The target is a ribbon-helix-helix CopG domain-containing protein from Actinomycetes, possibly just one domain of it.

Target sequence: MTSALVENLPRETADFLHRRTRRAGAGSVAEHVRHELITLARERAPIDNVVELAAEPDARPLPRPEVDHDAAILRSAYALPDDVWDVLCLRAAATGVPVSDYVHDELIALSRRTTIDDVMWEFGEVQAADPSLDIDFDAVLKAARYARGLD

The binder is a nanobody, numbered sequentially along its chain rather than by an antibody scheme.

Starting sequence: QVQLVESGGGVVQPGRSLRLSCAASGSVYSIDLMGWYRQAPGKQRELVASIFHIFDFINYADSVKGRFTISRDNSKNTMYLQMNSLKPEDTAVYYCYAMKLRPGDGPGDEKYKYWGQGTQVTVSS

Co-folded model of the target and the binder:
Amino acid sequence: MTSALVENLPRETADFLHRRTRRAGAGSVAEHVRHELITLARERAPIDNVVELAAEPDARPLPRPEVDHDAAILRSAYALPDDVWDVLCLRAAATGVPVSDYVHDELIALSRRTTIDDVMWEFGEVQAADPSLDIDFDAVLKAARYARGLD
Amino acid sequence: QVQLVESGGGVVQPGRSLRLSCAASGSVYSIDLMGWYRQAPGKQRELVASIFHIFDFINYADSVKGRFTISRDNSKNTMYLQMNSLKPEDTAVYYCYAMKLRPGDGPGDEKYKYWGQGTQVTVSS
Repeated sequence: MTSALVENLPRETADFLHRRTRRAGAGSVAEHVRHELITLARERAPIDNVVELAAEPDARPLPRPEVDHDAAILRSAYALPDDVWDVLCLRAAATGVPVSDYVHDELIALSRRTTIDDVMWEFGEVQAADPSLDIDFDAVLKAARYARGLD
Repeated sequence: QVQLVESGGGVVQPGRSLRLSCAASGSVYSIDLMGWYRQAPGKQRELVASIFHIFDFINYADSVKGRFTISRDNSKNTMYLQMNSLKPEDTAVYYCYAMKLRPGDGPGDEKYKYWGQGTQVTVSS
């Protein structure tokens, strides 16, 4: 089984991805993860310096990514486009890990970047589930801004 | 599935204090909110206080502000309600409450709201 599938991610990361899926109105968590990985691949990452050095004419070539069953399962599960998949595989090779481990670690890192908008949306969902809570959203916003200023 | 067990209720004179406890067990990960509701005879259940997982944000009903304090001990999965300056109007069964927006991992764990059995608080002379 591939470590980067949602059922194999840490509980906090899976919970984050499910919340983002609901907020985005996506049809499934896999569809939402697909969009997150596309965004990840199309943004420059520090490891790309290593990828680019390996592409110079006199450089030692990066190992070709091994085509294995776990990699194919991962690509298929998220329906990743060729250009996105190629970037992820090159970054994984430059990092020295299987592509499934690379994606696993990147999804964990993503879940640690919860935004103020994520927080406000979550409190809204809690309020909708129980109107008797009478949440003070101005107080929530102030608390969220304060906590991020101290991080 | 989440199980909630309340304790600390009793009979006290007006002006005295009580401390309620609610121990949570089971699938306690991902609880978004815990809190206390109360129900007096012949009245509807009402929110007393809640504490949110996010930043330990706390909300109180106006009728208890300044007198009641909610807190929790994450190492024991236990929430507390310190009730000071008790009034006869505070007489009620107090229920521990928890909410999860995300269902748990198993069949039948689709409930978003969990209730304790309640603990009686009686304030009378």

The site is mostly helical. On the target, V119, F123, V126, V140 and nearby alanines form a nonpolar surface, beside a loop carrying D130 and I135 and a charged helix around D15. All structures and outcomes here are computed, so every statement about binding is a prediction, not a measurement.

Each variant is compared with its parent, the best design so far. Changes always refer to the binder.

## Variant 1

Q: In CDR2, F52 rests against target F123, V126 and I135, while Y97 in CDR3 hydrogen-bonds to target D130. What do F52Y and Y97K do?

A: Predicted affinity falls, and no reliable pose emerges. The added hydroxyl may sit poorly among nonpolar residues, or lysine may not reproduce tyrosine's bond despite its suitable charge.

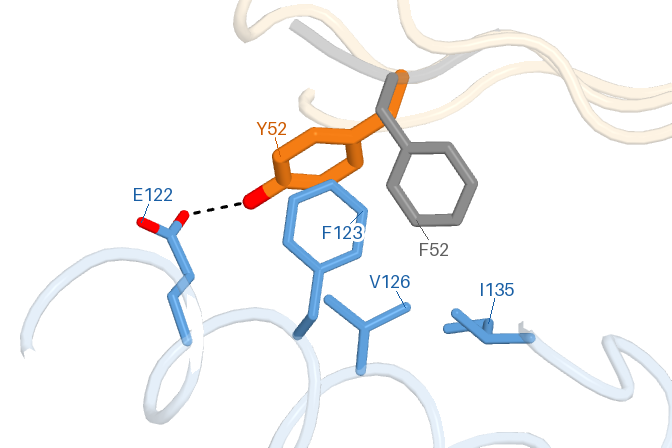
F52Y near target F123, V126 and I135, with the old side chain gray, the new one orange and target residues blue. Each close-up shows one of several predicted models, with close polar atoms joined by dashes; only those that persist from model to model count as bonds in the text.

## Variant 2

Q: CDR1's L33 touches target L133, and Y97 bonds to target D130. How do L33F and Y97L fare?

A: Computed binding drops sharply, leaving the pose uncertain. Leucine cannot supply the side-chain hydrogen bond, and phenylalanine may crowd L133.

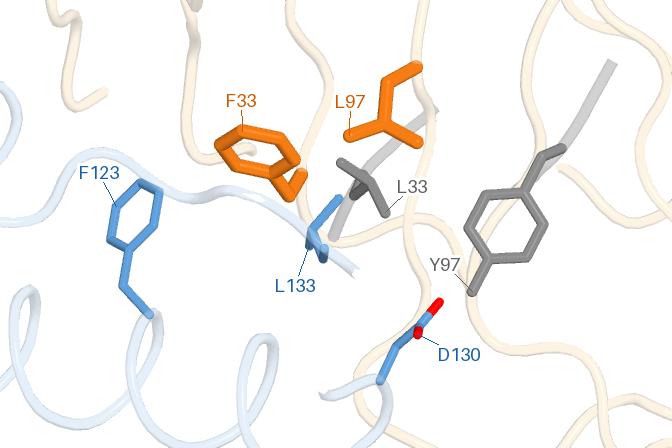
L33F and Y97L with target F123, D130 and L133.

## Variant 3

Q: CDR1's Y29 meets target R11, F52 meets F123, V126 and I135, and CDR2's F55 covers V119, A143, A144 and A147. What follows from Y29D, F52L and F55Y?

A: They are predicted to impair binding greatly, with no dependable pose. Losing the ring at 52 or adding a hydroxyl at 55 could disturb the nonpolar fit.

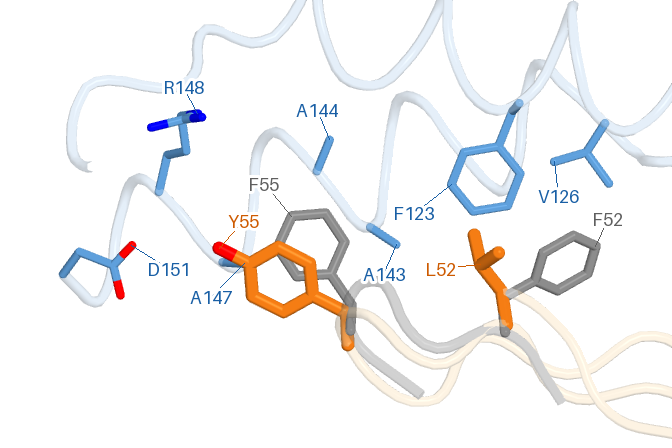
F52L and F55Y laid onto the parent's pose, near target F123, V126, A143 and A144.

## Variant 4

Q: CDR2's F57 lies against target F123, A139, V140 and A143, whereas CDR3's G104 and D105 make no lasting contact. What about F57Q, G104T and D105I?

A: This variant is far less likely to bind, by the model, which cannot place it confidently. Glutamine is probably a poor substitute for the ring, though the CDR3 changes may contribute.

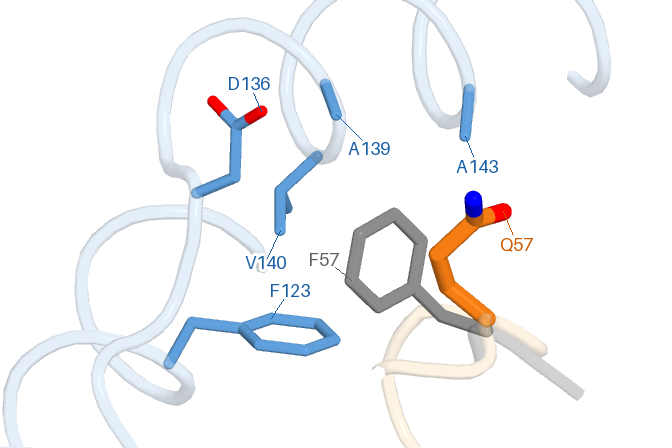
F57Q laid onto the parent's pose, near target F123, A139, V140 and A143.

## Variant 5

Q: CDR1's D32 sits near the like-charged target E122, L33 touches L133, and F57 contacts the surface around F123 and V140. What happens with D32Y, L33N and F57M?

A: Predicted affinity falls steeply, and the pose is unresolved. Any relief of repulsion may be outweighed by a polar residue at 33 or the missing ring at 57.

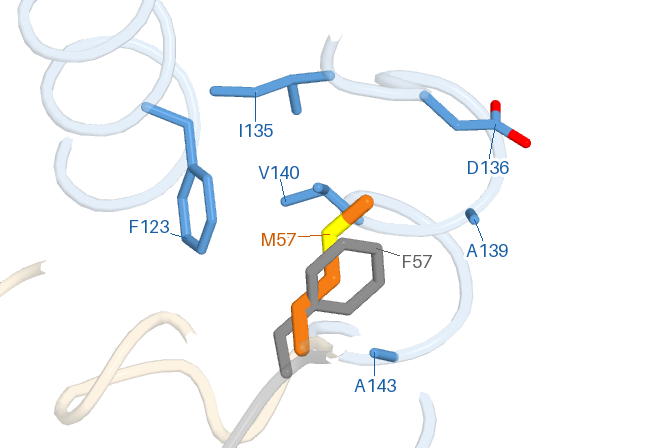
F57M laid onto the parent's pose, near target F123, V140 and A143.

## Variant 6

Q: L33 touches target L133, while CDR3's P103 and G106 have no consistent partner. What do L33V, P103Y and G106D bring?

A: Computed binding goes up, and this becomes the parent. V33 keeps the L133 contact, Y103 reaches target H18, and D106 stays unengaged. Hydrogen bonds from binder S30 to target D15 and binder Y37 to target D130 disappear. The new aromatic contact plausibly helps, but its effect is not isolated.

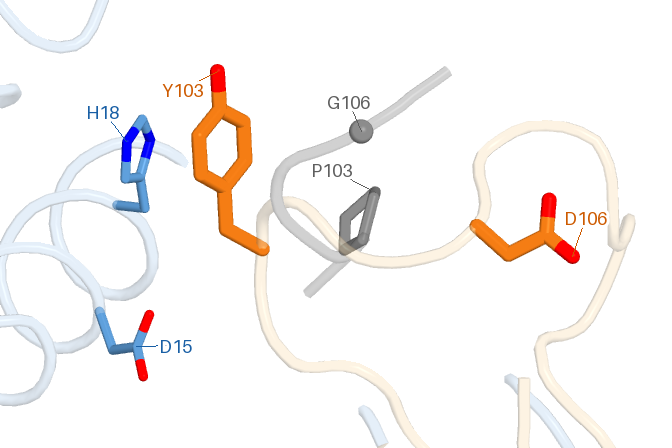
P103Y and G106D with target D15 and H18.

## Variant 7

Q: CDR2's I54 contacts target V119, E122 and F123, and CDR3's P107 has no stable contact. What comes of I54L and P107G?

A: The pair is predicted to improve binding and is carried forward. L54 keeps the same partners, G107's backbone hydrogen-bonds to target R22, and binder D109 gains a salt bridge with R22. Glycine may let the loop settle against that helix, although leucine could also contribute.

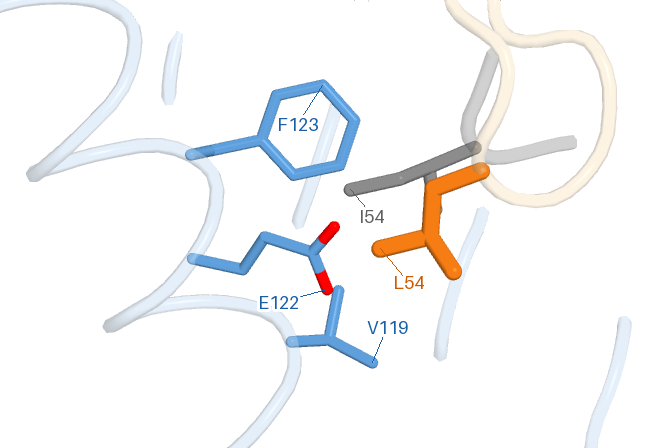
I54L with target V119, E122 and F123.

## Variant 8

Q: Y97 bonds to target D130. Y103 now lies against target D15, H18, R19, R22 and E125, hydrogen-bonding to the last. How do Y97E and Y103H perform?

A: They are predicted to be strongly deleterious, and no trustworthy pose results. Glutamate could repel D130, and histidine may be too short to span tyrosine's partners.

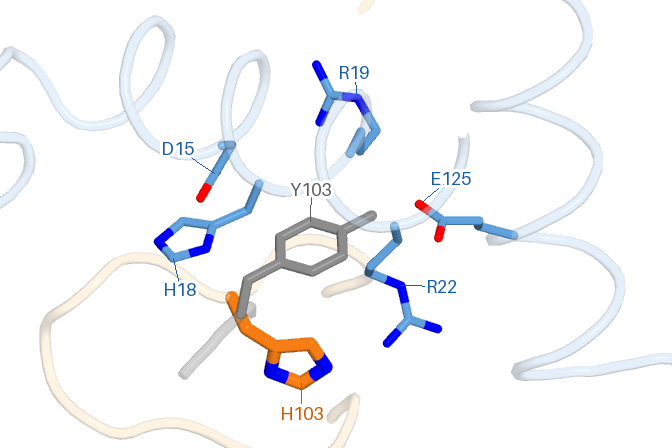
Y103H laid onto the parent's pose, near target H18, R22 and E125.

## Variant 9

Q: Y103 bridges target H18 and E125, and G104 only grazes H18. What is the effect of Y103K and G104Q?

A: Computed binding goes far down, without a settled pose. Lysine lacks the flat ring and may be repelled by target R19 and R22, while replacing glycine could strain the loop.

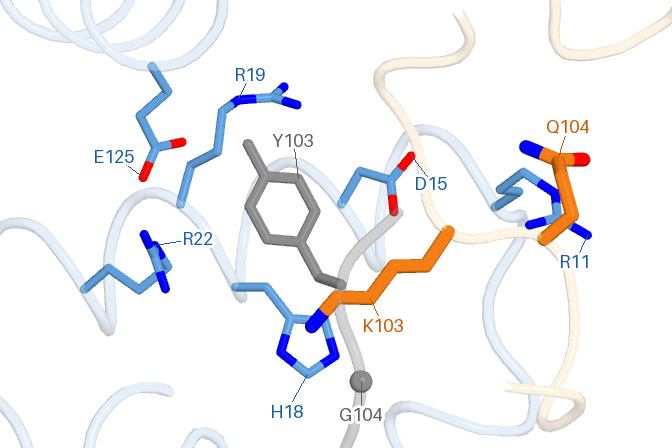
Y103K and G104Q laid onto the parent's pose, near target H18, R19 and R22.

## Variant 10

Q: L54 contacts target V119, E122 and F123, F55 contacts V119, F123, A143 and A144, and CDR2's N59 bonds to the backbone of L133 and D134. What do L54F, F55V and N59R do?

A: By the model, binding is much less likely and the pose unclear. The side chains at 54 and 55 may be too large and too short, respectively, and arginine may forfeit the backbone bonds.

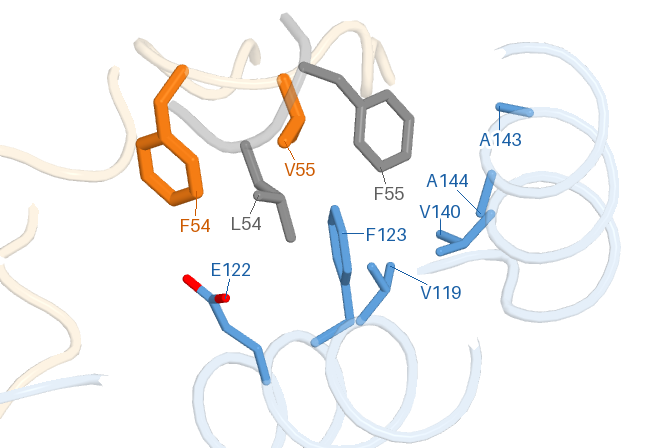
L54F and F55V laid onto the parent's pose, near target V119, F123 and A143.

## Variant 11

Q: Y103 bonds to target E125, and D105 brushes H18. CDR3's K113 bonds to target A129's backbone and forms a salt bridge with D130. What about Y103E, D105K and K113W?

A: Predicted affinity falls heavily, and the model finds no convincing pose. Glutamate may repel D15 and E125, and tryptophan cannot keep the salt bridge.

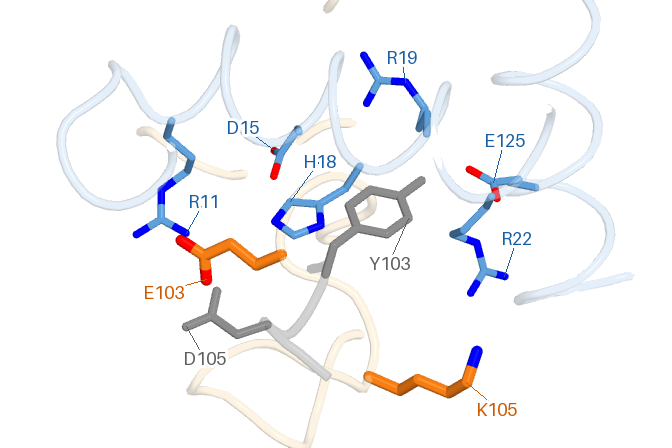
Y103E and D105K laid onto the parent's pose, near target D15, H18 and E125.

## Variant 12

Q: F57 touches target F123, A139, V140 and A143, and CDR3's L101 touches E125. How do F57L and L101F fare?

A: They are predicted to impair binding severely. F101 adds target A129, but L57 no longer reaches A143. Binder F52 also loses V126, L54 loses E122, and G107 loses its R22 bond, suggesting a wider loosening of the interface.

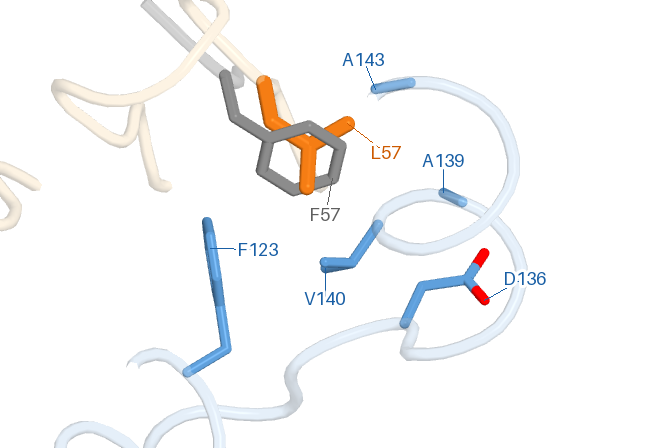
F57L with target F123, A139, V140 and A143.

## Variant 13

Q: D32 is near target E122, F55 covers V119, F123, A143 and A144, and K113 pairs with D130. What follows from D32S, F55H and K113E?

A: Computed binding goes down a long way, with the pose in doubt. Histidine probably suits the nonpolar surface poorly, and glutamate could turn attraction to D130 into repulsion.

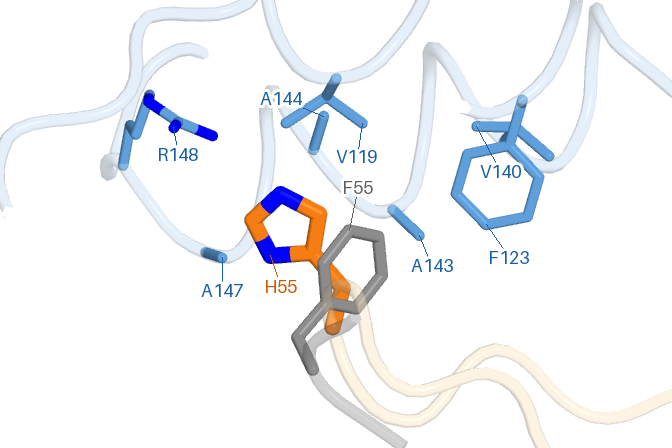
F55H with target V119, F123, A143 and A144.

## Variant 14

Q: L101 touches target E125, and D105 skims H18. What happens with L101F and D105E?

A: Predicted affinity falls. F101 contacts E125 and A129, while E105 has no persistent partner. These contacts do not explain the decline, but the smaller loss than in variant 12 points to F57L as costly there.

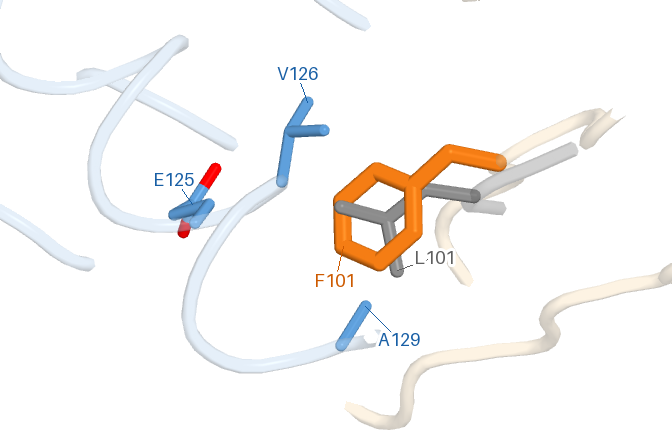
L101F with target E125, V126 and A129.

## Variant 15

Q: Y29 rests on target R11, and F55 on V119, F123, A143 and A144. What do Y29D and F55L bring?

A: The pair is predicted to be beneficial and becomes the parent. D29 makes no steady contact, L55 keeps all its predecessor's partners except F123, and binder L101 gains target V126. Leucine may fit this surface more comfortably, though either change could be responsible. The result also suggests that Y29D was not the main problem in variant 3.

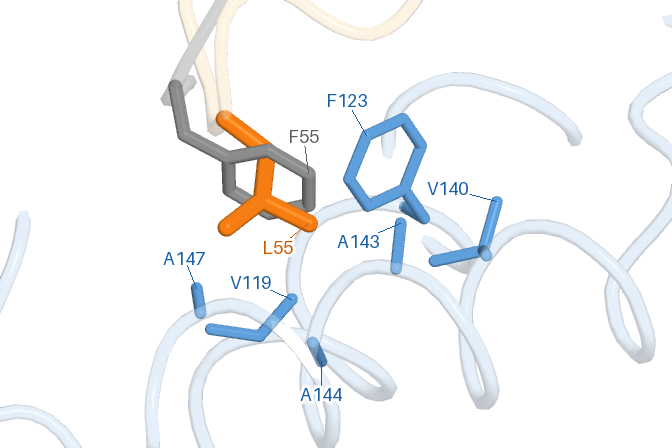
F55L with target V119, A143 and A144.

## Variant 16

Q: D32 is near target E122, Y103 spans D15, H18, R19, R22 and E125, and CDR3's K111 touches A129. How do D32Q, Y103V and K111P perform?

A: This variant is less likely to bind, by the model. Q32 gains target V126 and P111 keeps A129, but V103 retains only D15 and H18. Binder F52 loses V126, and binder R102 loses its contact with R11. Valine's short reach is a plausible cause.

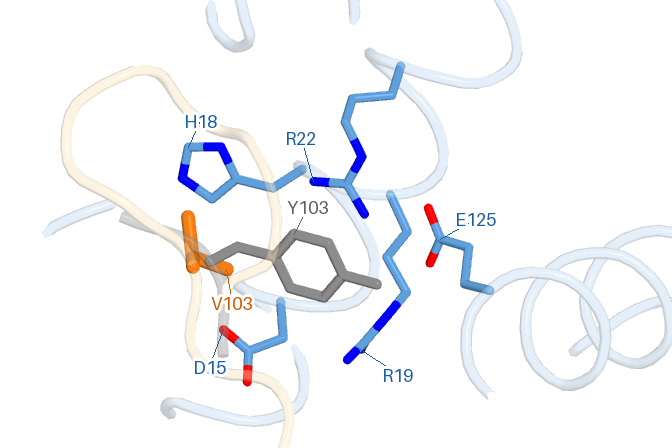
Y103V with target D15, H18, R22 and E125.

## Variant 17

Q: L101 contacts target E125 and V126, Y103 bridges H18 and E125, and CDR3's D109 grazes R22. What comes of L101F, Y103L and D109S?

A: Computed binding drops markedly. F101 trades V126 for A129, and S109 still only grazes R22. L103 merely brushes D15, H18, R19 and R22, so losing tyrosine's broad face and E125 bond probably contributes.

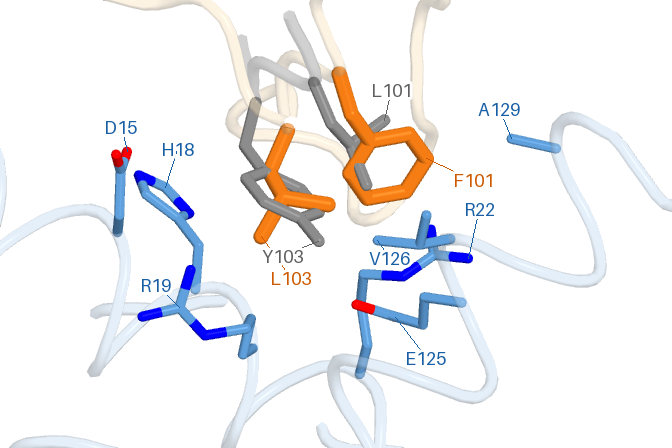
Y103L and L101F with target H18, R22, E125, V126 and A129.

## Variant 18

Q: L55 covers target V119, A143 and A144, Y97 bonds to D130, and G104 skims H18. What do L55P, Y97A and G104A do?

A: They are predicted to be highly deleterious, and no firm pose is found. Proline may distort CDR2, and alanine at 97 cannot keep the D130 bond.

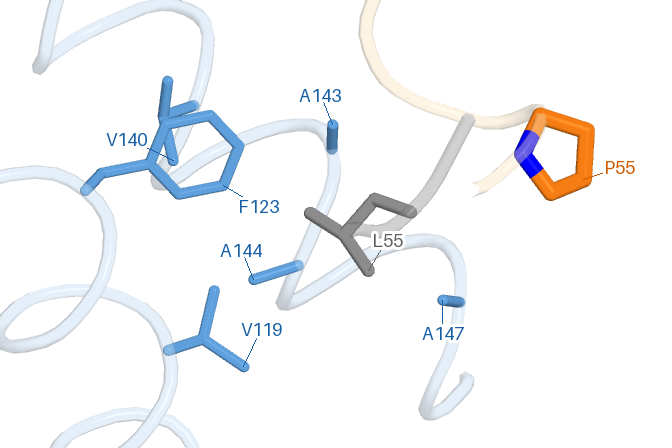
L55P laid onto the parent's pose, near target V119, A143 and A144.

## The final design

Variant 15 is the best overall, with far better predicted binding than the start and a confidently modelled interface. It carries Y29D, L33V, I54L, F55L, P103Y, G106D and P107G.

Final sequence: QVQLVESGGGVVQPGRSLRLSCAASGSVDSIDVMGWYRQAPGKQRELVASIFHLLDFINYADSVKGRFTISRDNSKNTMYLQMNSLKPEDTAVYYCYAMKLRYGDDGGDEKYKYWGQGTQVTVSS

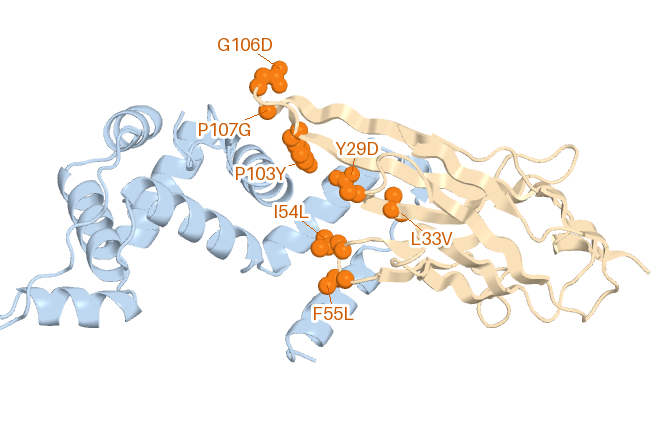
The final complex, with the target pale blue, the binder pale orange and side chains that differ from the start as orange spheres.

## What this target wants

Every variant combines changes, so preferences at single positions are inferences. The predictions favor a nonpolar CDR2 against the target surface around V119, F123, V126 and A143, with phenylalanine at binder positions 52 and 57 and leucine at 54 and 55. Binder V33 and framework L47 cover target L133, while M99 and L101 meet target V126.

Around this core, they favor tyrosine at 97 to bond with target D130 and lysine at 113 beside A129 and D130. Tyrosine at 103 bridges the charged helix and E125, and glycine at 107 offers its backbone to R22.

The predictions argue against polar side chains in the nonpolar core, acidic ones facing D130, phenylalanine at 101, and giving up the aromatic residues at 52, 57, 97 or 103.